Biochemist: Which surface of the target does this nanobody cover? The target is a putative ATP-dependent zinc protease domain-containing protein from Candidatus Bathyarchaeota archaeon.

Target sequence: MRRKKVGLVERVRVSGPKGAFWINAKIDTGSERTSLDSRLTRKIGLGPVLGYVKIRSSHRDTSMKRPVMKIKLDIAGEKFTLNAGINDRSRLRYRAIIGKDVLTAGHFLIDPAKPKPKPIHKKPKP

Starting nanobody: QVQLQESGGGLVQAGGSLRLSCAASGNISSIPSRGWYRQAPGKEREFVAAIFSSGVTFYADSVKGRFTISRDNAKNTVYLQMNSLKPEDTAVYYCASLNSDYWGQGTQVTVSS

Predicted starting complex, target first:
Amino acid sequence: MRRKKVGLVERVRVSGPKGAFWINAKIDTGSERTSLDSRLTRKIGLGPVLGYVKIRSSHRDTSMKRPVMKIKLDIAGEKFTLNAGINDRSRLRYRAIIGKDVLTAGHFLIDPAKPKPKPIHKKPKP
Amino acid sequence: QVQLQESGGGLVQAGGSLRLSCAASGNISSIPSRGWYRQAPGKEREFVAAIFSSGVTFYADSVKGRFTISRDNAKNTVYLQMNSLKPEDTAVYYCASLNSDYWGQGTQVTVSS
């Protein structure tokens, strides 16, 4: 079987207890854990909260204090259940980050030349 | 630099209520999201509740329905309203930034049976 490829940005489906949605997510080899902006949790409901992530703490890695929730993720035709970190990403271009947890579990190859998916735009409700 | 100061702890009978406050001072723009954590004697520090800059809130399963986190941006203060308190809620409660390595000094909550 050929290993599946992902680009620098992939269209993914994120699912939780109360819904699912598609979003363009940044592929980030610099992140250990896949993460979501807190606003995205409103679209899928709150799943099990596993407390804050605490992995070998250092004074420089404050993201270890953030809540973790279980989500389902569809990316590049593969399905995952994983513990996603919850961040404040409202001012960033990509509100979902796919980290090494998913990239490793899916054995993905990264192809920087793969075209980015088209933006997902919906008119805001009045 | 940021300082976080908790207040509102104390001794209360089971079934009672307390409201904790976490006032922030200094460079508060660097701490848009805050949370509450607690540590009982002999146990690891555990997550209680969080409020993000977006207004989204999270709760540990053990406190859902009993505790409410909220904030007052004008006072740079985050609150934890604790209702229906149980002896197992006895702990030191810490306010913390979710975005940085700032912690308050902690406030003791003791729930008597």

Structural biologist: CDR2 covers the target's helix at S38 and R39, its strand residues P67 and I86, and its loop residue D88. CDR3 and the framework lie against target K65, and the framework also reaches target Y52. Numbering is sequential along each chain, with no antibody scheme. All structures and outcomes here are computed, and none is confirmed by experiment.

Biochemist: The starting nanobody is our running best. What happens with F52L, in CDR2?

Structural biologist: Binder F52 rests against target S38, P67, I86, N87 and D88. The design comes out far behind in the prediction, with no reliable placement on the target. Leucine is hydrophobic too, but probably cannot fill the space of a flat ring.

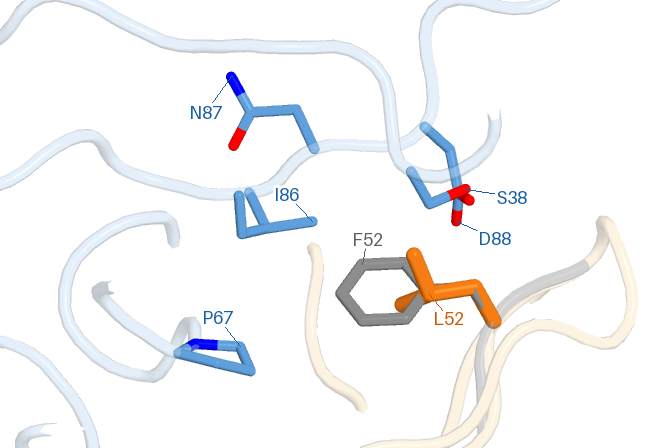
F52L overlaid on the earlier pose, with the old side chain gray, the new one orange and target S38, P67, I86, N87 and D88 blue. The close-ups each come from a single predicted structure, whose polar contacts are dashed; the text counts only contacts that most of the models share.

Biochemist: And P32S, S54G and V56S together?

Structural biologist: P32, in CDR1, grazes target D88. In CDR2, S54 hydrogen-bonds to target S38 and R42 and touches R39, while V56 lies against S38 and R42. This design falls far behind, and its position is uncertain. Trimming two side chains beside the helix may be costly, but the three effects cannot be separated.

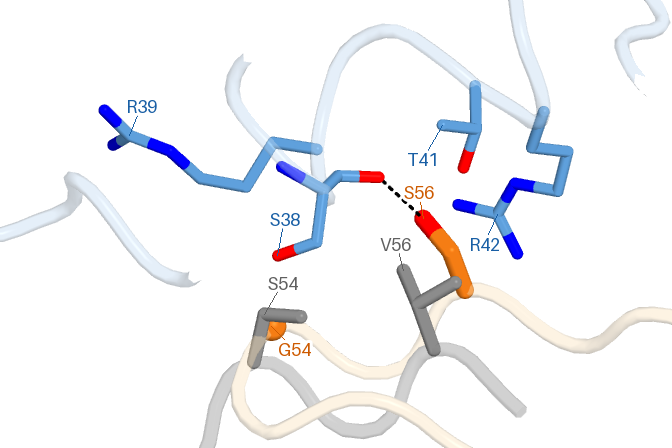
V56S and S54G with target S38, R39, T41 and R42.

Biochemist: What about G55Y, V56Q and N99D?

Structural biologist: G55 brushes target R42, V56 covers S38 and R42, and N99, in CDR3, brushes target D88. The prediction puts the design far behind, without a settled pose. Crowding at the helix or a new negative charge near D88 could contribute.

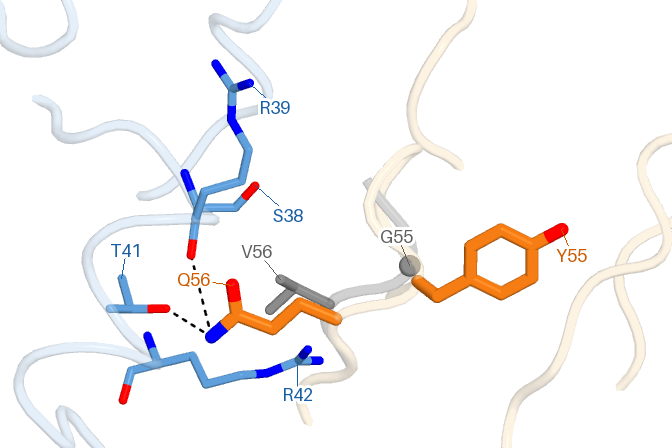
V56Q and G55Y with target S38, R39, T41 and R42.

Biochemist: How does Y102T fare, in CDR3?

Structural biologist: Y102 has only glancing contact with target K65. The design comes out behind and cannot be placed reliably. So small a contact does not explain the loss.

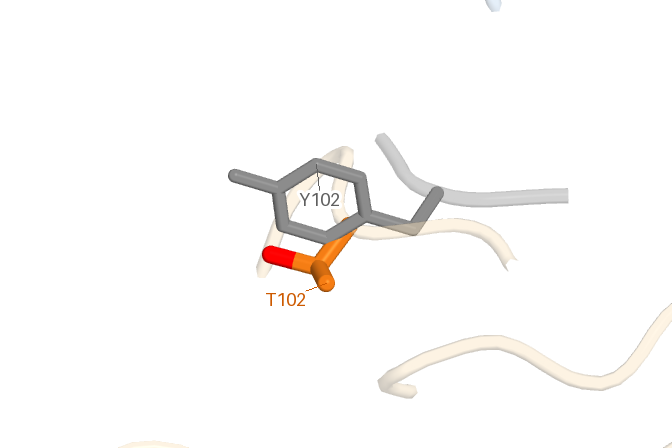
Y102T, with no target residue near enough to draw.

Biochemist: Take S33Y, S53K and V56G.

Structural biologist: Both serines hydrogen-bond to target D88, and V56 sits on the helix. This combination lands far behind, with no dependable pose. Lysine might seem a natural partner for aspartate, but two bulky newcomers may not fit there, and glycine also removes the valine's packing.

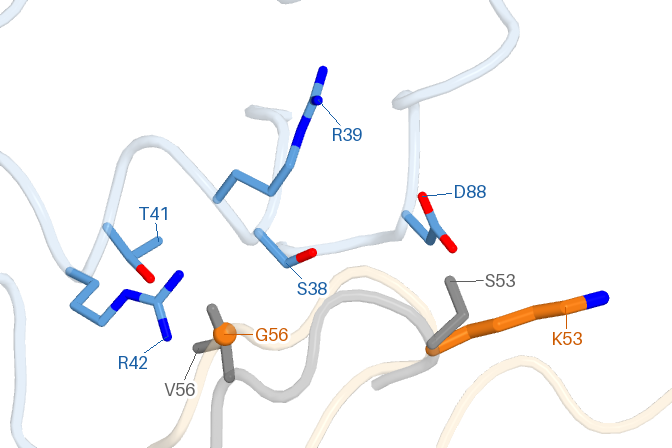
V56G and S53K with target S38, R39, T41, R42 and D88.

Biochemist: What does L98Q do?

Structural biologist: L98, in CDR3, lightly touches target K65 and R66. With glutamine the design comes out far behind in the prediction, and its placement is unclear. The spot may need a nonpolar side chain, though those light contacts say little.

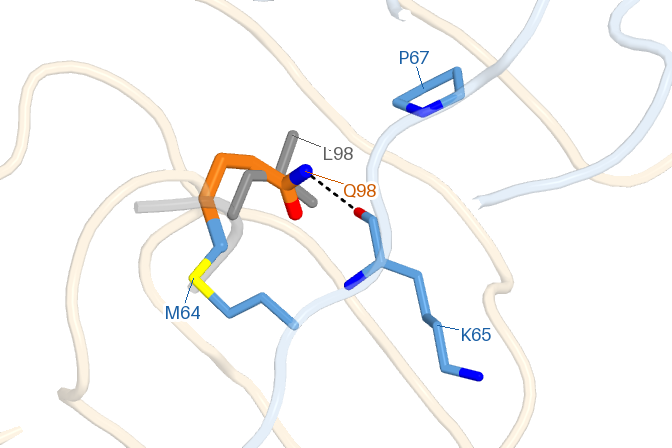
L98Q with target M64, K65 and P67.

Biochemist: And I31V, F58L and S100T?

Structural biologist: I31, in CDR1, has no consistent contact. F58, in CDR2, lies on target L46, V49, P67 and I86, and S100, in CDR3, makes a backbone hydrogen bond to target K65. The design comes out ahead and becomes the running best. V31 still has no steady partner, T100 keeps the bond, and L58 trades target L46 for M69. Leucine may suit that hydrophobic patch, but no single substitution can take the credit.

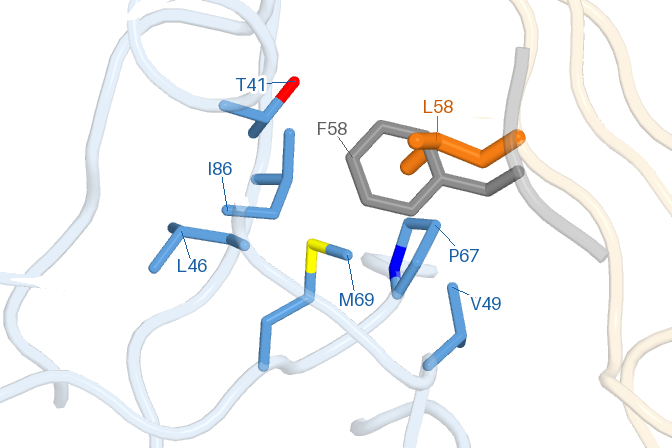
F58L with target T41, L46, V49, P67, M69 and I86.

Biochemist: On that background, what about F52I?

Structural biologist: F52 now touches target S38, P67, I86 and N87. The design finishes far behind, with no trustworthy pose. Like leucine, branched isoleucine is probably a poor stand-in for the ring.

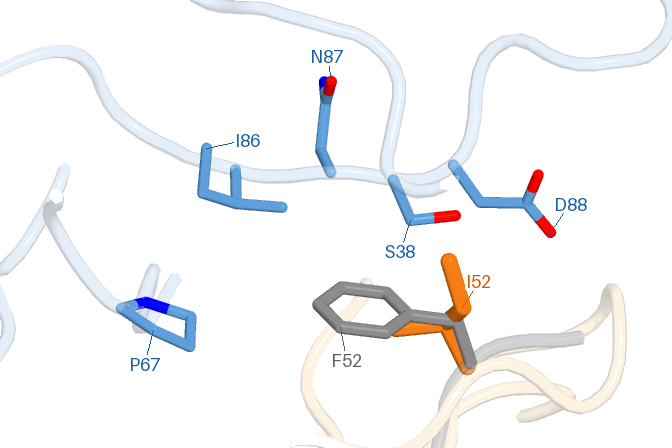
F52I overlaid on the earlier pose, with target S38, P67, I86, N87 and D88.

Biochemist: Suppose we take F52M, S97Q and L98Y.

Structural biologist: F52 has those same partners, while S97 and L98 in CDR3 both hydrogen-bond to target K65 through their backbones. The prediction leaves this design far behind and its position unresolved. Losing the ring may be enough, although the other substitutions could add to it.

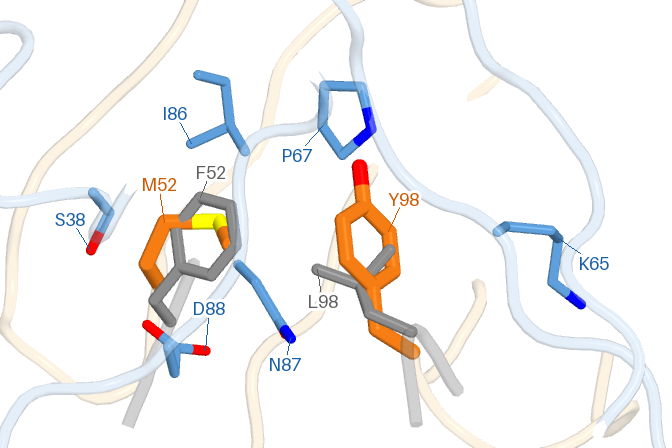
F52M and L98Y with target S38, K65, P67, I86, N87 and D88.

Biochemist: What happens with L58G?

Structural biologist: L58 nestles among target V49, P67, M69 and I86. The design comes out far behind, lacking a reliable pose. Glycine has no side chain, so it presumably leaves that hydrophobic patch uncovered.

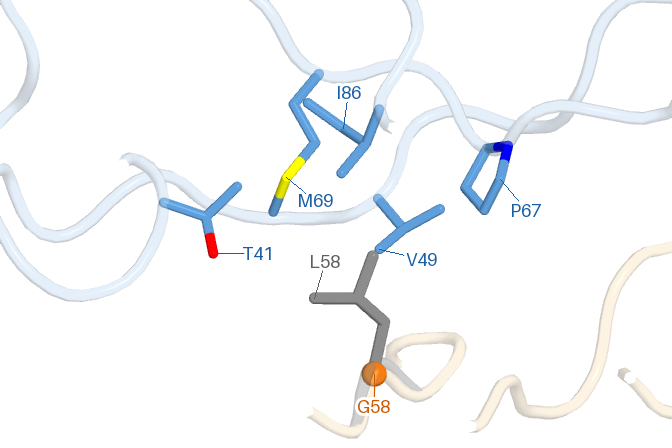
L58G overlaid on the earlier pose, with target T41, V49, P67, M69 and I86.

Biochemist: And S54N, V56N and L58S?

Structural biologist: S54 hydrogen-bonds to target S38 and touches R39, V56 meets S38, R39 and R42, and L58 covers the patch. Far behind is where this design lands, with no clear placement. Two nonpolar contacts turn polar at once, which plausibly hurts, though neither is isolated.

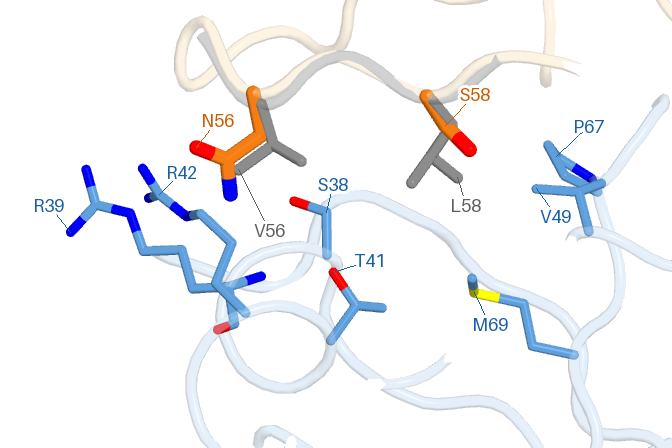
L58S and V56N overlaid on the earlier pose, with target S38, R39, R42, V49, P67 and M69.

Biochemist: How about L58N, S97E and D101S?

Structural biologist: L58 sits on the patch and S97 bonds to target K65. D101, in CDR3, touches target T62 and S63, sharing a backbone hydrogen bond with S63. The design comes out far behind and has no convincing pose. Asparagine is about leucine's size but polar, so it may suit the patch poorly; the CDR3 substitutions could matter too.

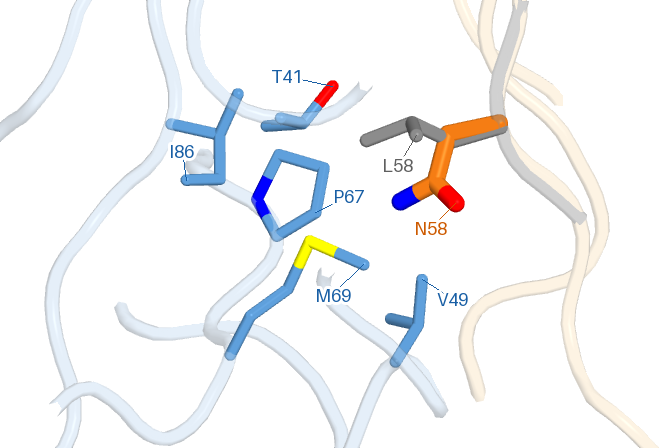
L58N overlaid on the earlier pose, with target T41, V49, P67, M69 and I86.

Biochemist: What does S53G do, in CDR2?

Structural biologist: S53 hydrogen-bonds to target D88. This design comes out ahead in the prediction and is carried forward as the running best. G53 bonds to D88 through its backbone, so the hydroxyl seems dispensable. Glycine may let the loop settle more comfortably against the aspartate.

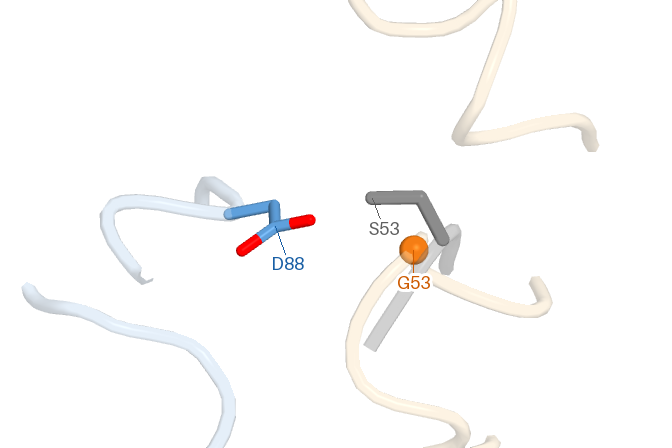
S53G with target D88.

Biochemist: And S97L?

Structural biologist: In the running best, S97 has no lasting contact with the target. The design comes out far ahead and takes over as the running best. L97 itself only skims target K65. Elsewhere, binder N99 gains hydrogen bonds to target M64 and R66, framework E44 gains a salt bridge to target K54, and binder D101 leaves target S63. Leucine probably acts indirectly, by shaping CDR3. The earlier glutamine and glutamate here came with other substitutions, so they offer no clean comparison.

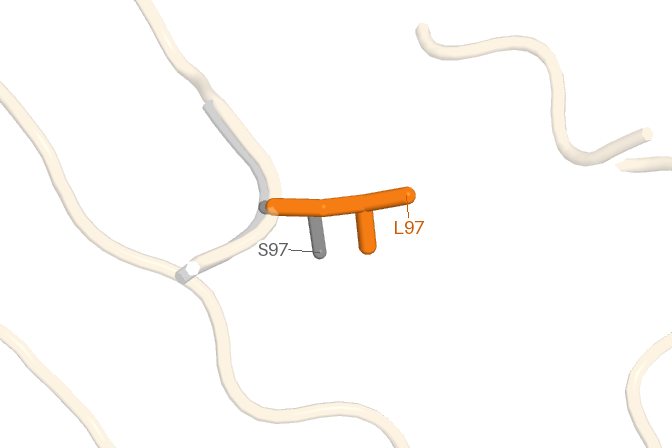
S97L, with no target residue near enough to draw.

Biochemist: What about F52Y?

Structural biologist: F52 contacts target S38, P67, I86, N87 and D88. The prediction places the design far behind. The tyrosine hydrogen-bonds to the backbone of target I86 but loses P67. CDR3 also loses three links: binder L98 to target P67, binder N99 to target M64, and binder D101 to target R56. The hydroxyl may shift the whole fit, which suggests that the site wants phenylalanine's particular shape.

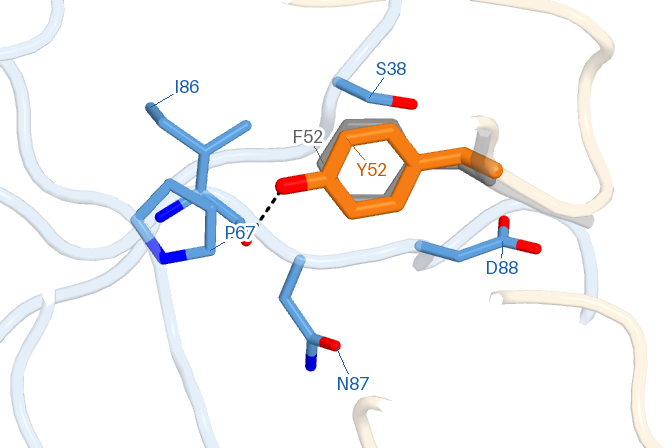
F52Y with target S38, P67, I86, N87 and D88.

Biochemist: How does D101K fare?

Structural biologist: D101 forms a salt bridge with target R56 and touches target M64. The design comes out about level, so the running best stays. K101 instead makes a backbone hydrogen bond to target K65. Binder L98 exchanges target P67 for K65, binder N99 settles against target R66, and binder F52 loses target D88. The gains may offset the losses, and the salt bridge appears optional.

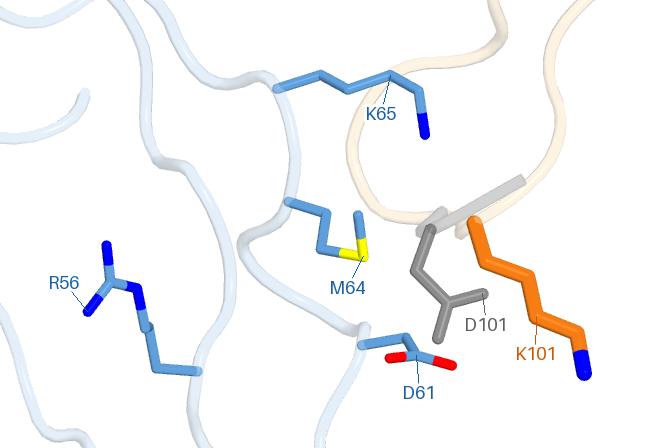
D101K with target R56, D61, M64 and K65.

Biochemist: And N99Y?

Structural biologist: N99 touches target T62, shares a backbone hydrogen bond with target M64, and hydrogen-bonds to target R66 and N87. The design drops far behind, with no firm placement. A large ring probably cannot reproduce the bonds of a compact amide.

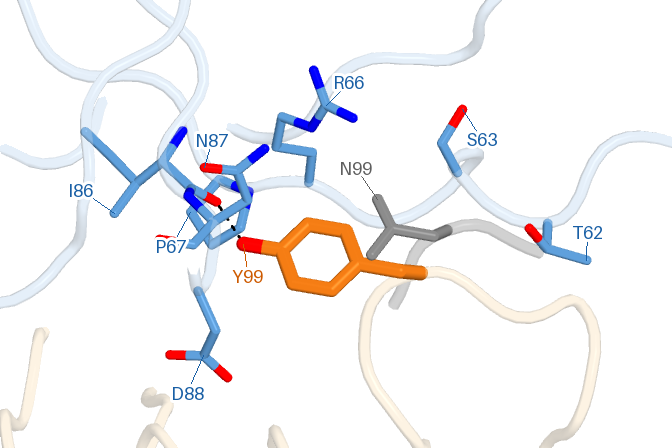
N99Y with target T62, S63, R66, P67, I86, N87 and D88.

Biochemist: What happens with G53D?

Structural biologist: G53 has its backbone hydrogen bond to target D88. This design comes out far behind. D53 keeps the bond but puts a negative charge beside D88, and repulsion is a likely cause. Binder S33 and L98 gain hydrogen bonds to target D88 and K65, respectively, but binder E44, L98 and N99 lose their links to target K54, P67 and M64.

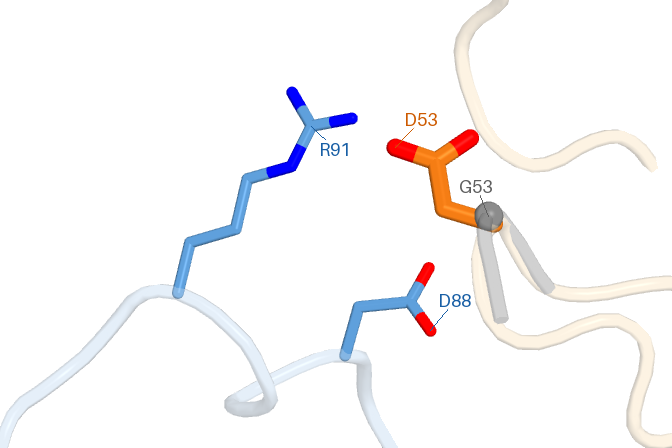
G53D with target D88 and R91.

Biochemist: And N99I?

Structural biologist: N99 links to target T62, M64, R66 and N87. In the prediction the design ends up far behind. I99 merely grazes target T62, binder L98 loses target P67, and the salt bridge from binder D101 to target R56 disappears. Isoleucine's side chain cannot hydrogen-bond, so, as with tyrosine, the asparagine's network is probably what is missing.

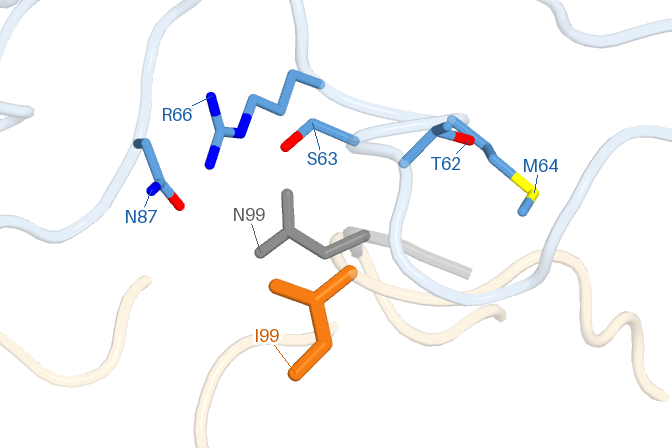
N99I with target T62, S63, M64, R66 and N87.

Biochemist: Which design is best overall?

Structural biologist: The one carrying I31V, S53G, F58L, S97L and S100T. It comes out far ahead of the start, and its interface is predicted with confidence.

Final sequence: QVQLQESGGGLVQAGGSLRLSCAASGNISSVPSRGWYRQAPGKEREFVAAIFGSGVTLYADSVKGRFTISRDNAKNTVYLQMNSLKPEDTAVYYCALLNTDYWGQGTQVTVSS

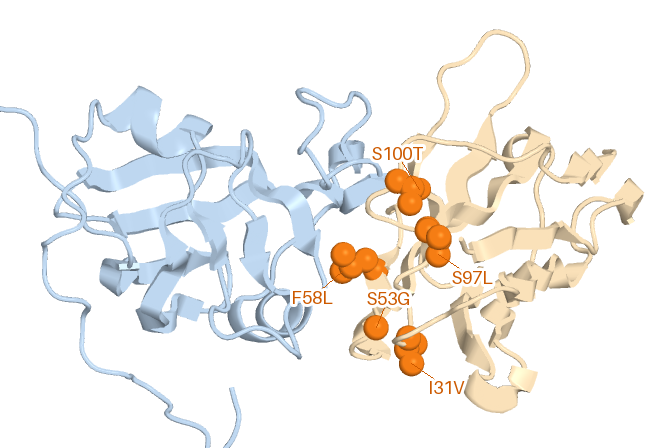
The final complex, with the target pale blue, the binder pale orange and the side chains that differ from the start as orange spheres.

Biochemist: So what does this target want from a binder?

Structural biologist: In CDR2, the predictions favor phenylalanine at 52, against target P67 and I86, and a sizeable hydrophobic residue such as leucine at 58, on target V49, P67, M69 and I86. Glycine suits position 53, beside target D88. Binder S54 and V56 cover the helix, though neither is varied alone.

In CDR3, they favor leucine at 97 and 98, tyrosine over threonine at 102, and asparagine at 99 to bond with target M64, R66 and N87. Position 101 accepts either aspartate or lysine. Backbone hydrogen bonds tie this loop to target K65, while framework Y37, F47 and W103 rest on target Y52.

The predictions argue against aliphatic residues or tyrosine at binder position 52, a negative charge at 53, glycine and probably polar residues at 58, glutamine at 98, and a bulky or nonpolar replacement at 99.